The starting design was a nanobody (VHH) that sat against a bacterial DUF4258 domain-containing protein, using all three CDR loops to cover a patch built largely from strands. Every structure and binding outcome here was computed rather than measured.

Target sequence: MSKIGVHPRVARRHPEVTPEDVAAAMRGMISYRQRPTGEWLAVGLDGRGRLIELVYQYDEEDDFFFVFHGMTPPSGKTLRELGLER

Starting nanobody: QVQLQESGGGLVQAGGSLRLSCAASGRSISTRSIGWYRQAPGKEREFVATINPVGGTFYADSVKGRFTISRDNAKNTVYLQMNSLKPEDTAVYYCAADDPGRYFNRNYASSYDYWGQGTQVTVSS

Numbering is sequential along each chain, with no antibody scheme applied. Target Y32 lay at the center of the site, where binder S33 and D98 hydrogen-bonded to it and binder P53 and F104 packed against it. In CDR3, F104 and R106 paired their backbones with target Y32 and I30, P100 rested on target W40, and Y103 reached target L82 and G83. In CDR2, V54 nestled among target I4, M26 and F65, N52 bonded to the backbone of target R27, and F58 covered target G28. In CDR1, T31 leaned on target Y58.

Each mutant was compared with the parent sequence, meaning the best design up to that point. All substitutions were in the binder.

## Mutant 1: S33R+R106N

S33R+R106N was predicted to diminish binding. R33 kept a backbone hydrogen bond to target Y32 but traded serine's side-chain bond for packing. N106 gave up the hold that arginine had on target M29 and I30, and binder F104 lost its backbone pairing with target Y32. Small packing gains elsewhere apparently did not compensate.

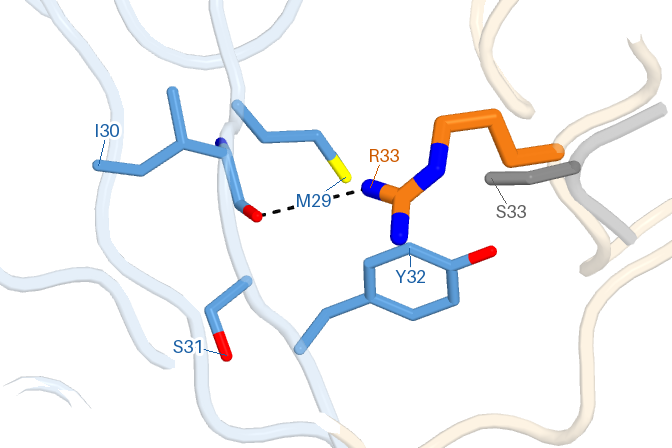
S33R beside target M29, I30, S31 and Y32, with the old side chain in gray, the new one in orange and target residues in blue. Each close-up shows one of several predicted models, with close polar atoms joined by dashes; some don't hold up in repeat predictions, and the text doesn't count them.

## Mutant 2: G101S

With G101S, predicted affinity was far lower. The glycine had only grazed target Q34, yet the mutant could not be placed reliably on the target. Glycine allows backbone angles that other residues resist, so serine may have disturbed this version of CDR3.

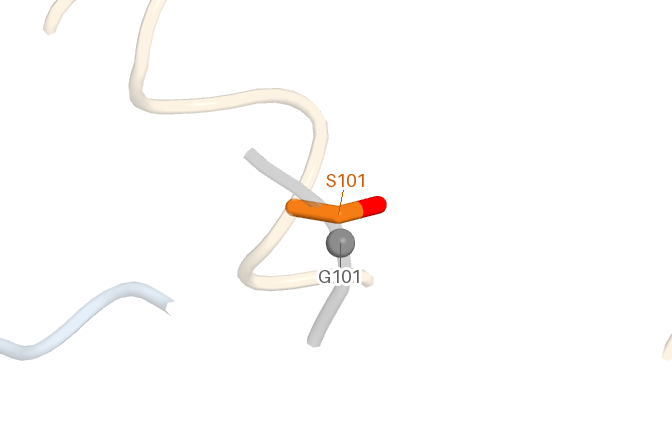
G101S, with no target residue near enough to be drawn.

## Mutant 3: F58W

F58W was predicted to boost binding. Both rings lay on target G28, where the absence of a side chain leaves backbone that a broad indole could plausibly cover better. Binder S30 and T31 also picked up packing on target Y58 and W40, respectively, although binder V54 left target I4 and binder Y103 lost its hydrogen bond to target L82. This mutant became the parent sequence.

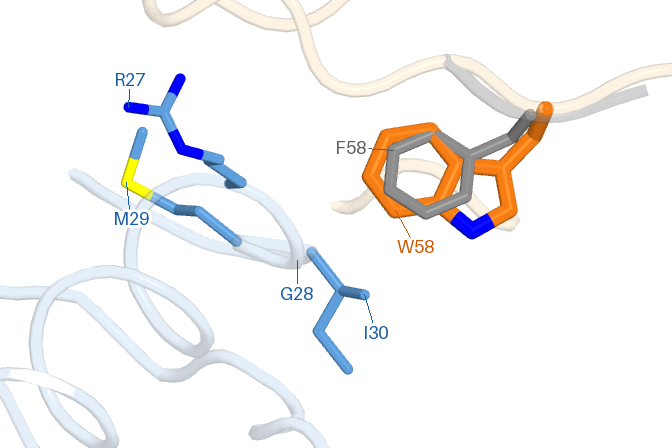
F58W next to target R27, G28, M29 and I30.

## Mutant 4: Y103L+R106A

Y103L+R106A left predicted affinity essentially unchanged and was not kept. L103 still met target L82, though no longer target R33. A106 preserved both the backbone pairing and the packing with target I30, which suggests that these contacts did not require arginine's long, charged side chain.

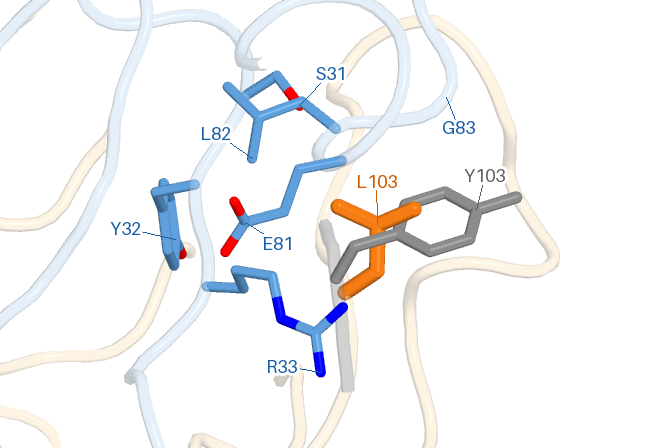
Y103L among target S31 to R33 and E81 to G83.

## Mutant 5: V54L+D98T

V54L+D98T was computed to be strongly unfavorable. The longer L54 reached target I4 and added a backbone hydrogen bond to target R27. T98 still bonded to target Y32 but stopped packing on it, and binder P100 and F104 lost their backbone pairing with target Q34 and Y32. A loosened CDR3 may have outweighed the gains in CDR2.

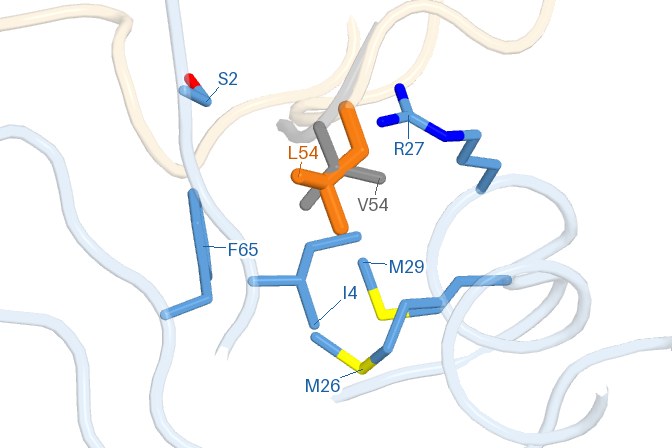
V54L with nearby target residues, including I4, M26, R27 and F65.

## Mutant 6: G56Y+R102L

The G56Y+R102L mutant was predicted to bind much more weakly. In the parent sequence, G56 merely brushed target R27, as R102 did target Y32 and R33. The mutant had no dependable bound arrangement, so its contacts could not show whether added bulk or lost charge was responsible.

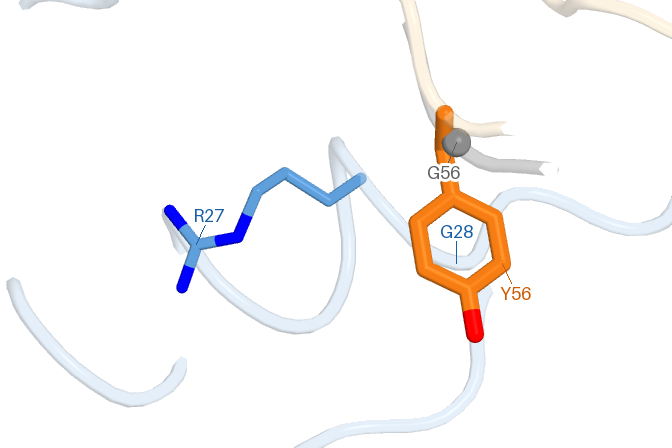
G56Y near target R27 and G28.

## Mutant 7: S30E+D98V

S30E+D98V was expected to hurt badly, and no convincing complex emerged. S30 had packed on target Y58, while D98 had both bonded to and packed on target Y32. Valine cannot make that side-chain hydrogen bond, and glutamate would bring negative charge near target E60 and D63. Either could have contributed.

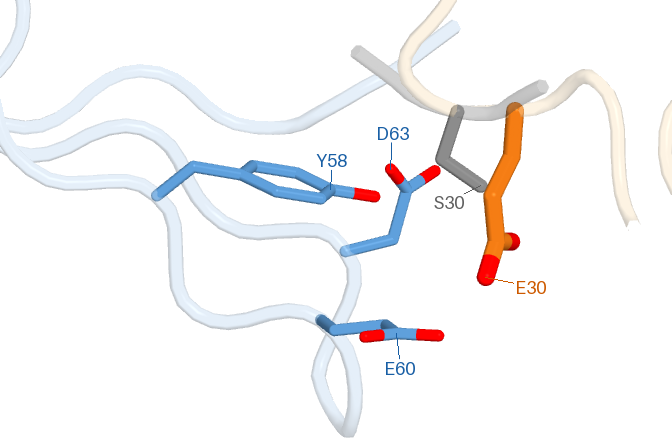
S30E with target Y58, E60 and D63.

## Mutant 8: S33G+F104Y

Predicted affinity was lower for S33G+F104Y. Glycine removed the hydroxyl that had bonded to target Y32, leaving only the backbone bond. Y104 still packed on that tyrosine but lost the backbone bonds to target S31 and Y32. Both positions thus gave up polar contacts at the center of the site, a likely source of the decline.

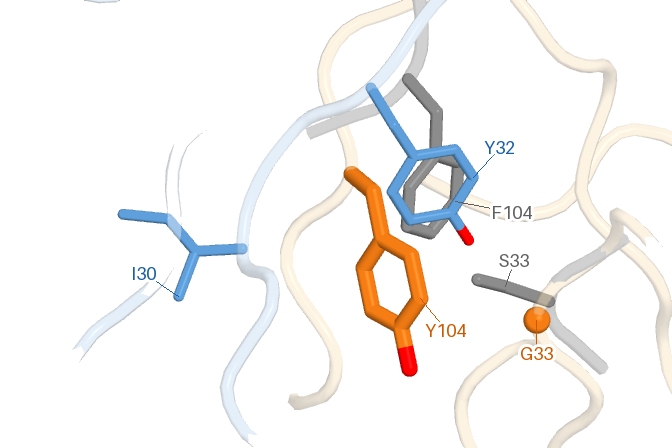
F104Y and S33G around target I30 and Y32.

## Mutant 9: S28T+N105S

S28T+N105S was predicted to diminish binding sharply. Position 28 stayed at the fringe of target E60. N105 had skimmed target I30, S31, G83 and L84, whereas S105 skimmed only I30. Such faint contacts explain little, but binder P100 and F104 also lost their backbone pairing with the target, hinting at a shift in CDR3.

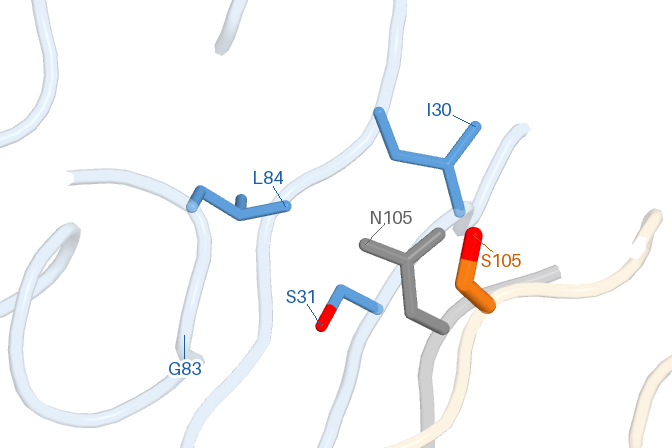
N105S beside target I30, S31, G83 and L84.

## Mutant 10: T31R

T31R was computed to be unfavorable. Arginine packed on target W40 and Y58 just as threonine had, but binder S30 came away from target Y58, and binder N52 and P100 lost bonds to the backbone of target M29 and Q34. The larger residue may have fitted only by displacing the loops.

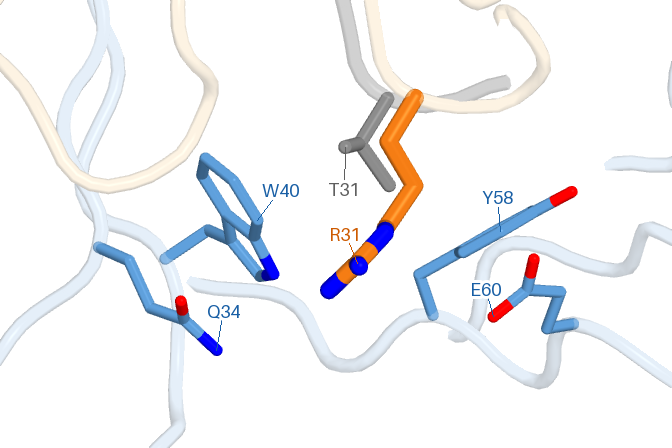
T31R with target Q34, W40, Y58 and E60.

## Mutant 11: G55K+Y103T

The G55K+Y103T mutant was predicted to bind more tightly. K55, like the glycine, hardly reached target M1, while the smaller T103 kept target L82 and released target R33. Elsewhere, binder V54 regained target I4, binder W58 extended onto target R27, and binder R106 replaced N52 in bonding to the backbone of target M29.

The interface seems to have settled more snugly, though neither substitution can be credited alone. Both joined F58W in the parent sequence.

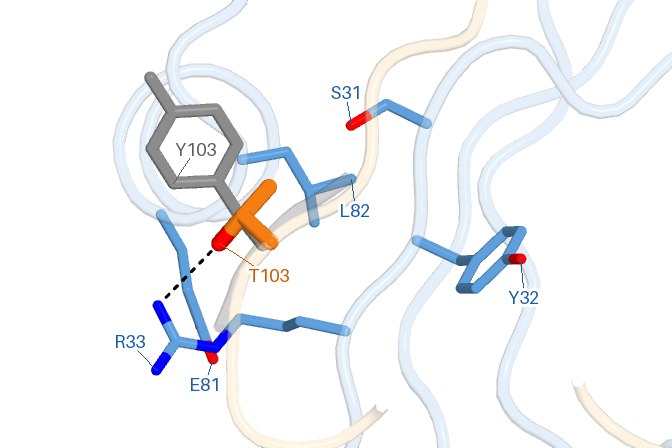
Y103T near target S31 to R33, E81 and L82.

## Mutant 12: K55V+N105I

For K55V+N105I, predicted affinity was much lower. V55 found packing on target M29, but I105 lost the close fit that asparagine now had with target S31. Despite new hydrogen bonds from CDR3, binder N52 let go of the backbone of target M26 and R27, and binder S33 lost its backbone bond to target Y32. Those anchors were probably worth more than their replacements.

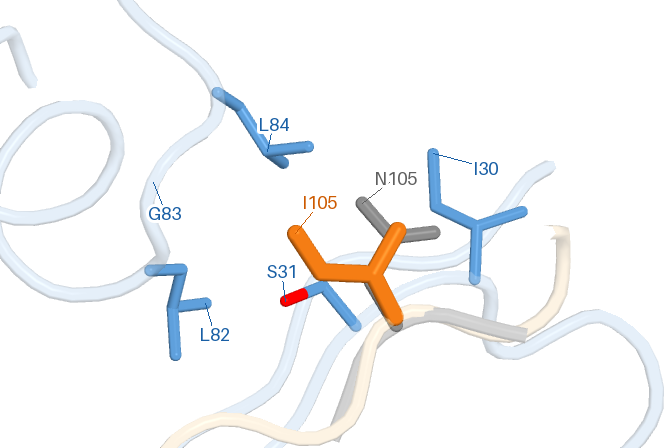
N105I among target I30, S31 and L82 to L84.

## Mutant 13: D98S+T103Y

D98S+T103Y was computed to be highly unfavorable. The restored tyrosine spread over target R33, L82 and G83, where threonine had met only L82. S98 kept a hydrogen bond to target Y32 but no longer packed on it. The contacts hardly account for so large a drop, though the echo of D98T suggests that aspartate's shape or charge mattered.

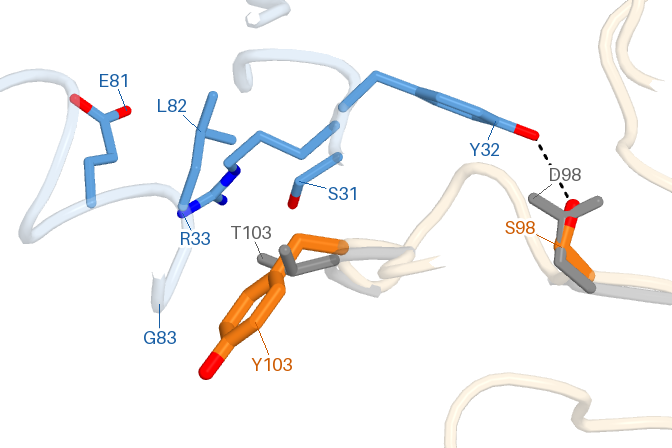
T103Y and D98S with target S31 to R33 and E81 to G83.

## Mutant 14: K55G+N105S

K55G+N105S was expected to hurt. Glycine lost lysine's glancing contact with target M1, and S105 exchanged packing on target S31 for a hydrogen bond. Next door, binder R106 lost its bond to the backbone of target M29, so asparagine may have helped to position this stretch of the loop.

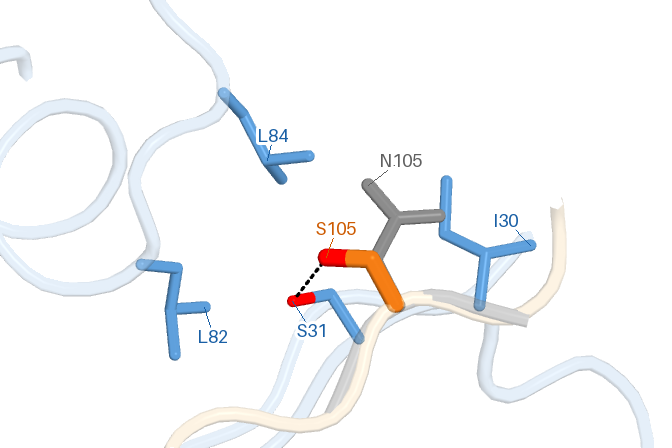
N105S alongside target I30, S31, L82 and L84.

## Mutant 15: K55W+F104L

The K55W+F104L mutant was predicted to bind far more weakly, and its position on the target was uncertain. K55 had been peripheral, while F104 had packed on target Y32 and made backbone bonds to target S31 and Y32. Losing that ring is a plausible cause, but a bulky tryptophan at 55 could also have interfered.

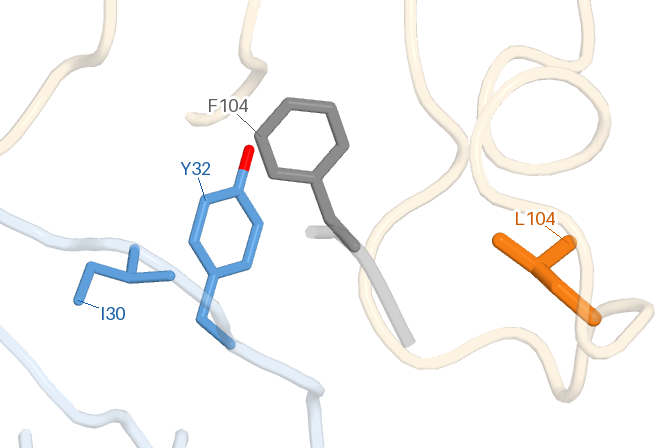
F104L laid onto the parent sequence's pose, beside target I30 and Y32.

## Mutant 16: T103F+F104W

T103F+F104W was predicted to diminish binding. F103 reached target R33 as well as L82. W104 kept phenylalanine's contacts and added packing on target I30 and S31, while binder R106 lost its bond to target M29. More packing brought no predicted benefit, perhaps because the enlarged neighbors crowded the loop.

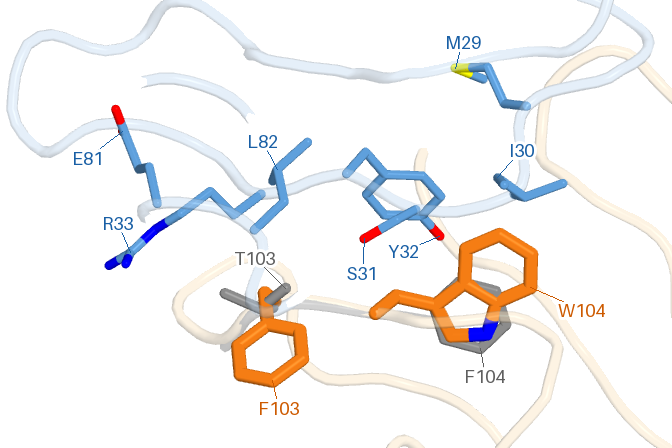
F104W and T103F against target M29 to R33, E81 and L82.

## Mutant 17: G101S+D113T

G101S+D113T was expected to help, and both substitutions were carried forward. S101 lightly brushed target R33, where glycine had made no lasting contact, and position 113 had no stable contact before or after. Contacts therefore do not explain the gain. Since G101S alone had been strongly unfavorable in the starting design, its computed effect may have depended on D113T or on the substitutions kept in between.

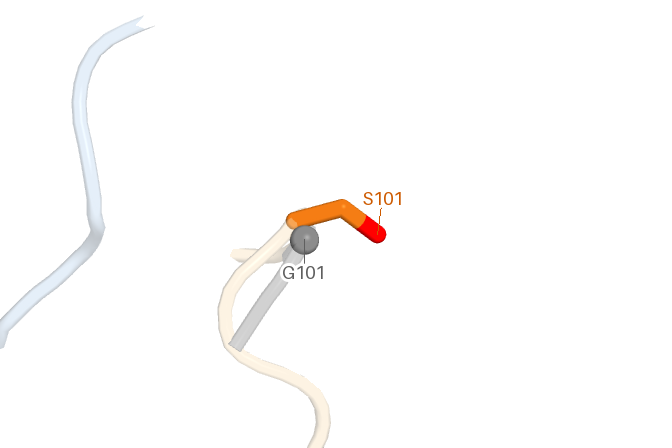
G101S, shown without target residues because none was close enough.

## Mutant 18: N52G+F104R

Predicted affinity was far lower for N52G+F104R, and the mutant settled into no reliable position on the target. N52 had hydrogen-bonded to the backbone of target M26 and R27 through a side chain that glycine lacks. F104 had bonded to target S31 and Y32 and laid its ring against the latter, a spot that may suit a flexible, charged arginine poorly. Either change could have loosened an anchor.

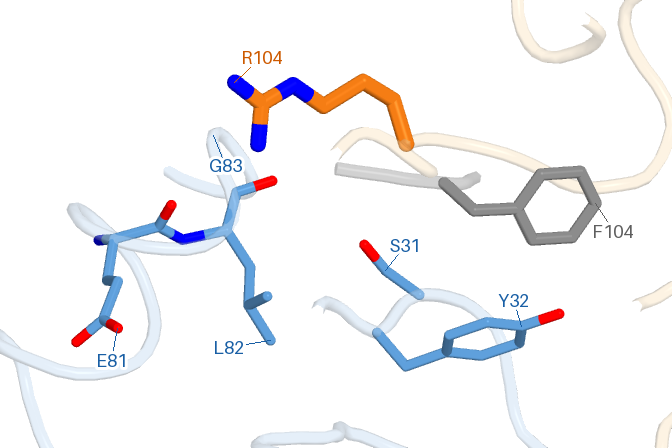
F104R laid onto the parent sequence's pose, near target S31, Y32 and E81 to G83.

## The final design and what the target wants

The best design overall was F58W+G55K+Y103T+G101S+D113T. Its predicted affinity was far higher than that of the starting design, and its interface was modelled with confidence.

Final nanobody: QVQLQESGGGLVQAGGSLRLSCAASGRSISTRSIGWYRQAPGKEREFVATINPVKGTWYADSVKGRFTISRDNAKNTVYLQMNSLKPEDTAVYYCAADDPSRTFNRNYASSYTYWGQGTQVTVSS

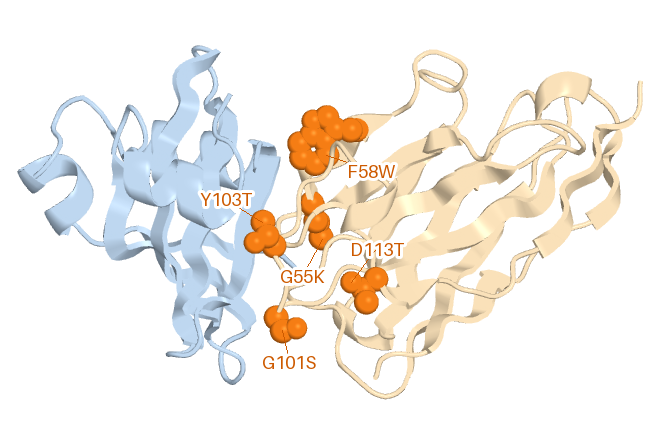
The whole final complex, with the target in pale blue, the binder in pale orange and side chains that differ from the start as orange spheres.

The predictions favored a binder that surrounds target Y32 and pairs with the backbone on either side of it. That meant serine at 33 and aspartate at 98 for hydrogen bonding, and phenylalanine at 104 for packing. Binder P100, F104 and R106 supplied the backbone pairing with target Q34, Y32 and I30, a role that alanine could also fill at 106.

Around that core, they favored tryptophan at 58 over target G28, the only gain traced to a single substitution. The best design also kept valine at 54 against target I4, M26 and F65, and asparagine at 52 for the neighboring target backbone. Compact residues completed the site: threonine at 31 on target W40 and Y58, threonine at 103 on target L82, and asparagine at 105 on target S31.

The predictions disfavored arginine at 31 and every mutant that replaced binder S33, N52, D98, F104 or N105, although those replacements always came with a second substitution. Extra bulk that cost backbone hydrogen bonds along target M29 to Q34 was generally computed to be a poor trade.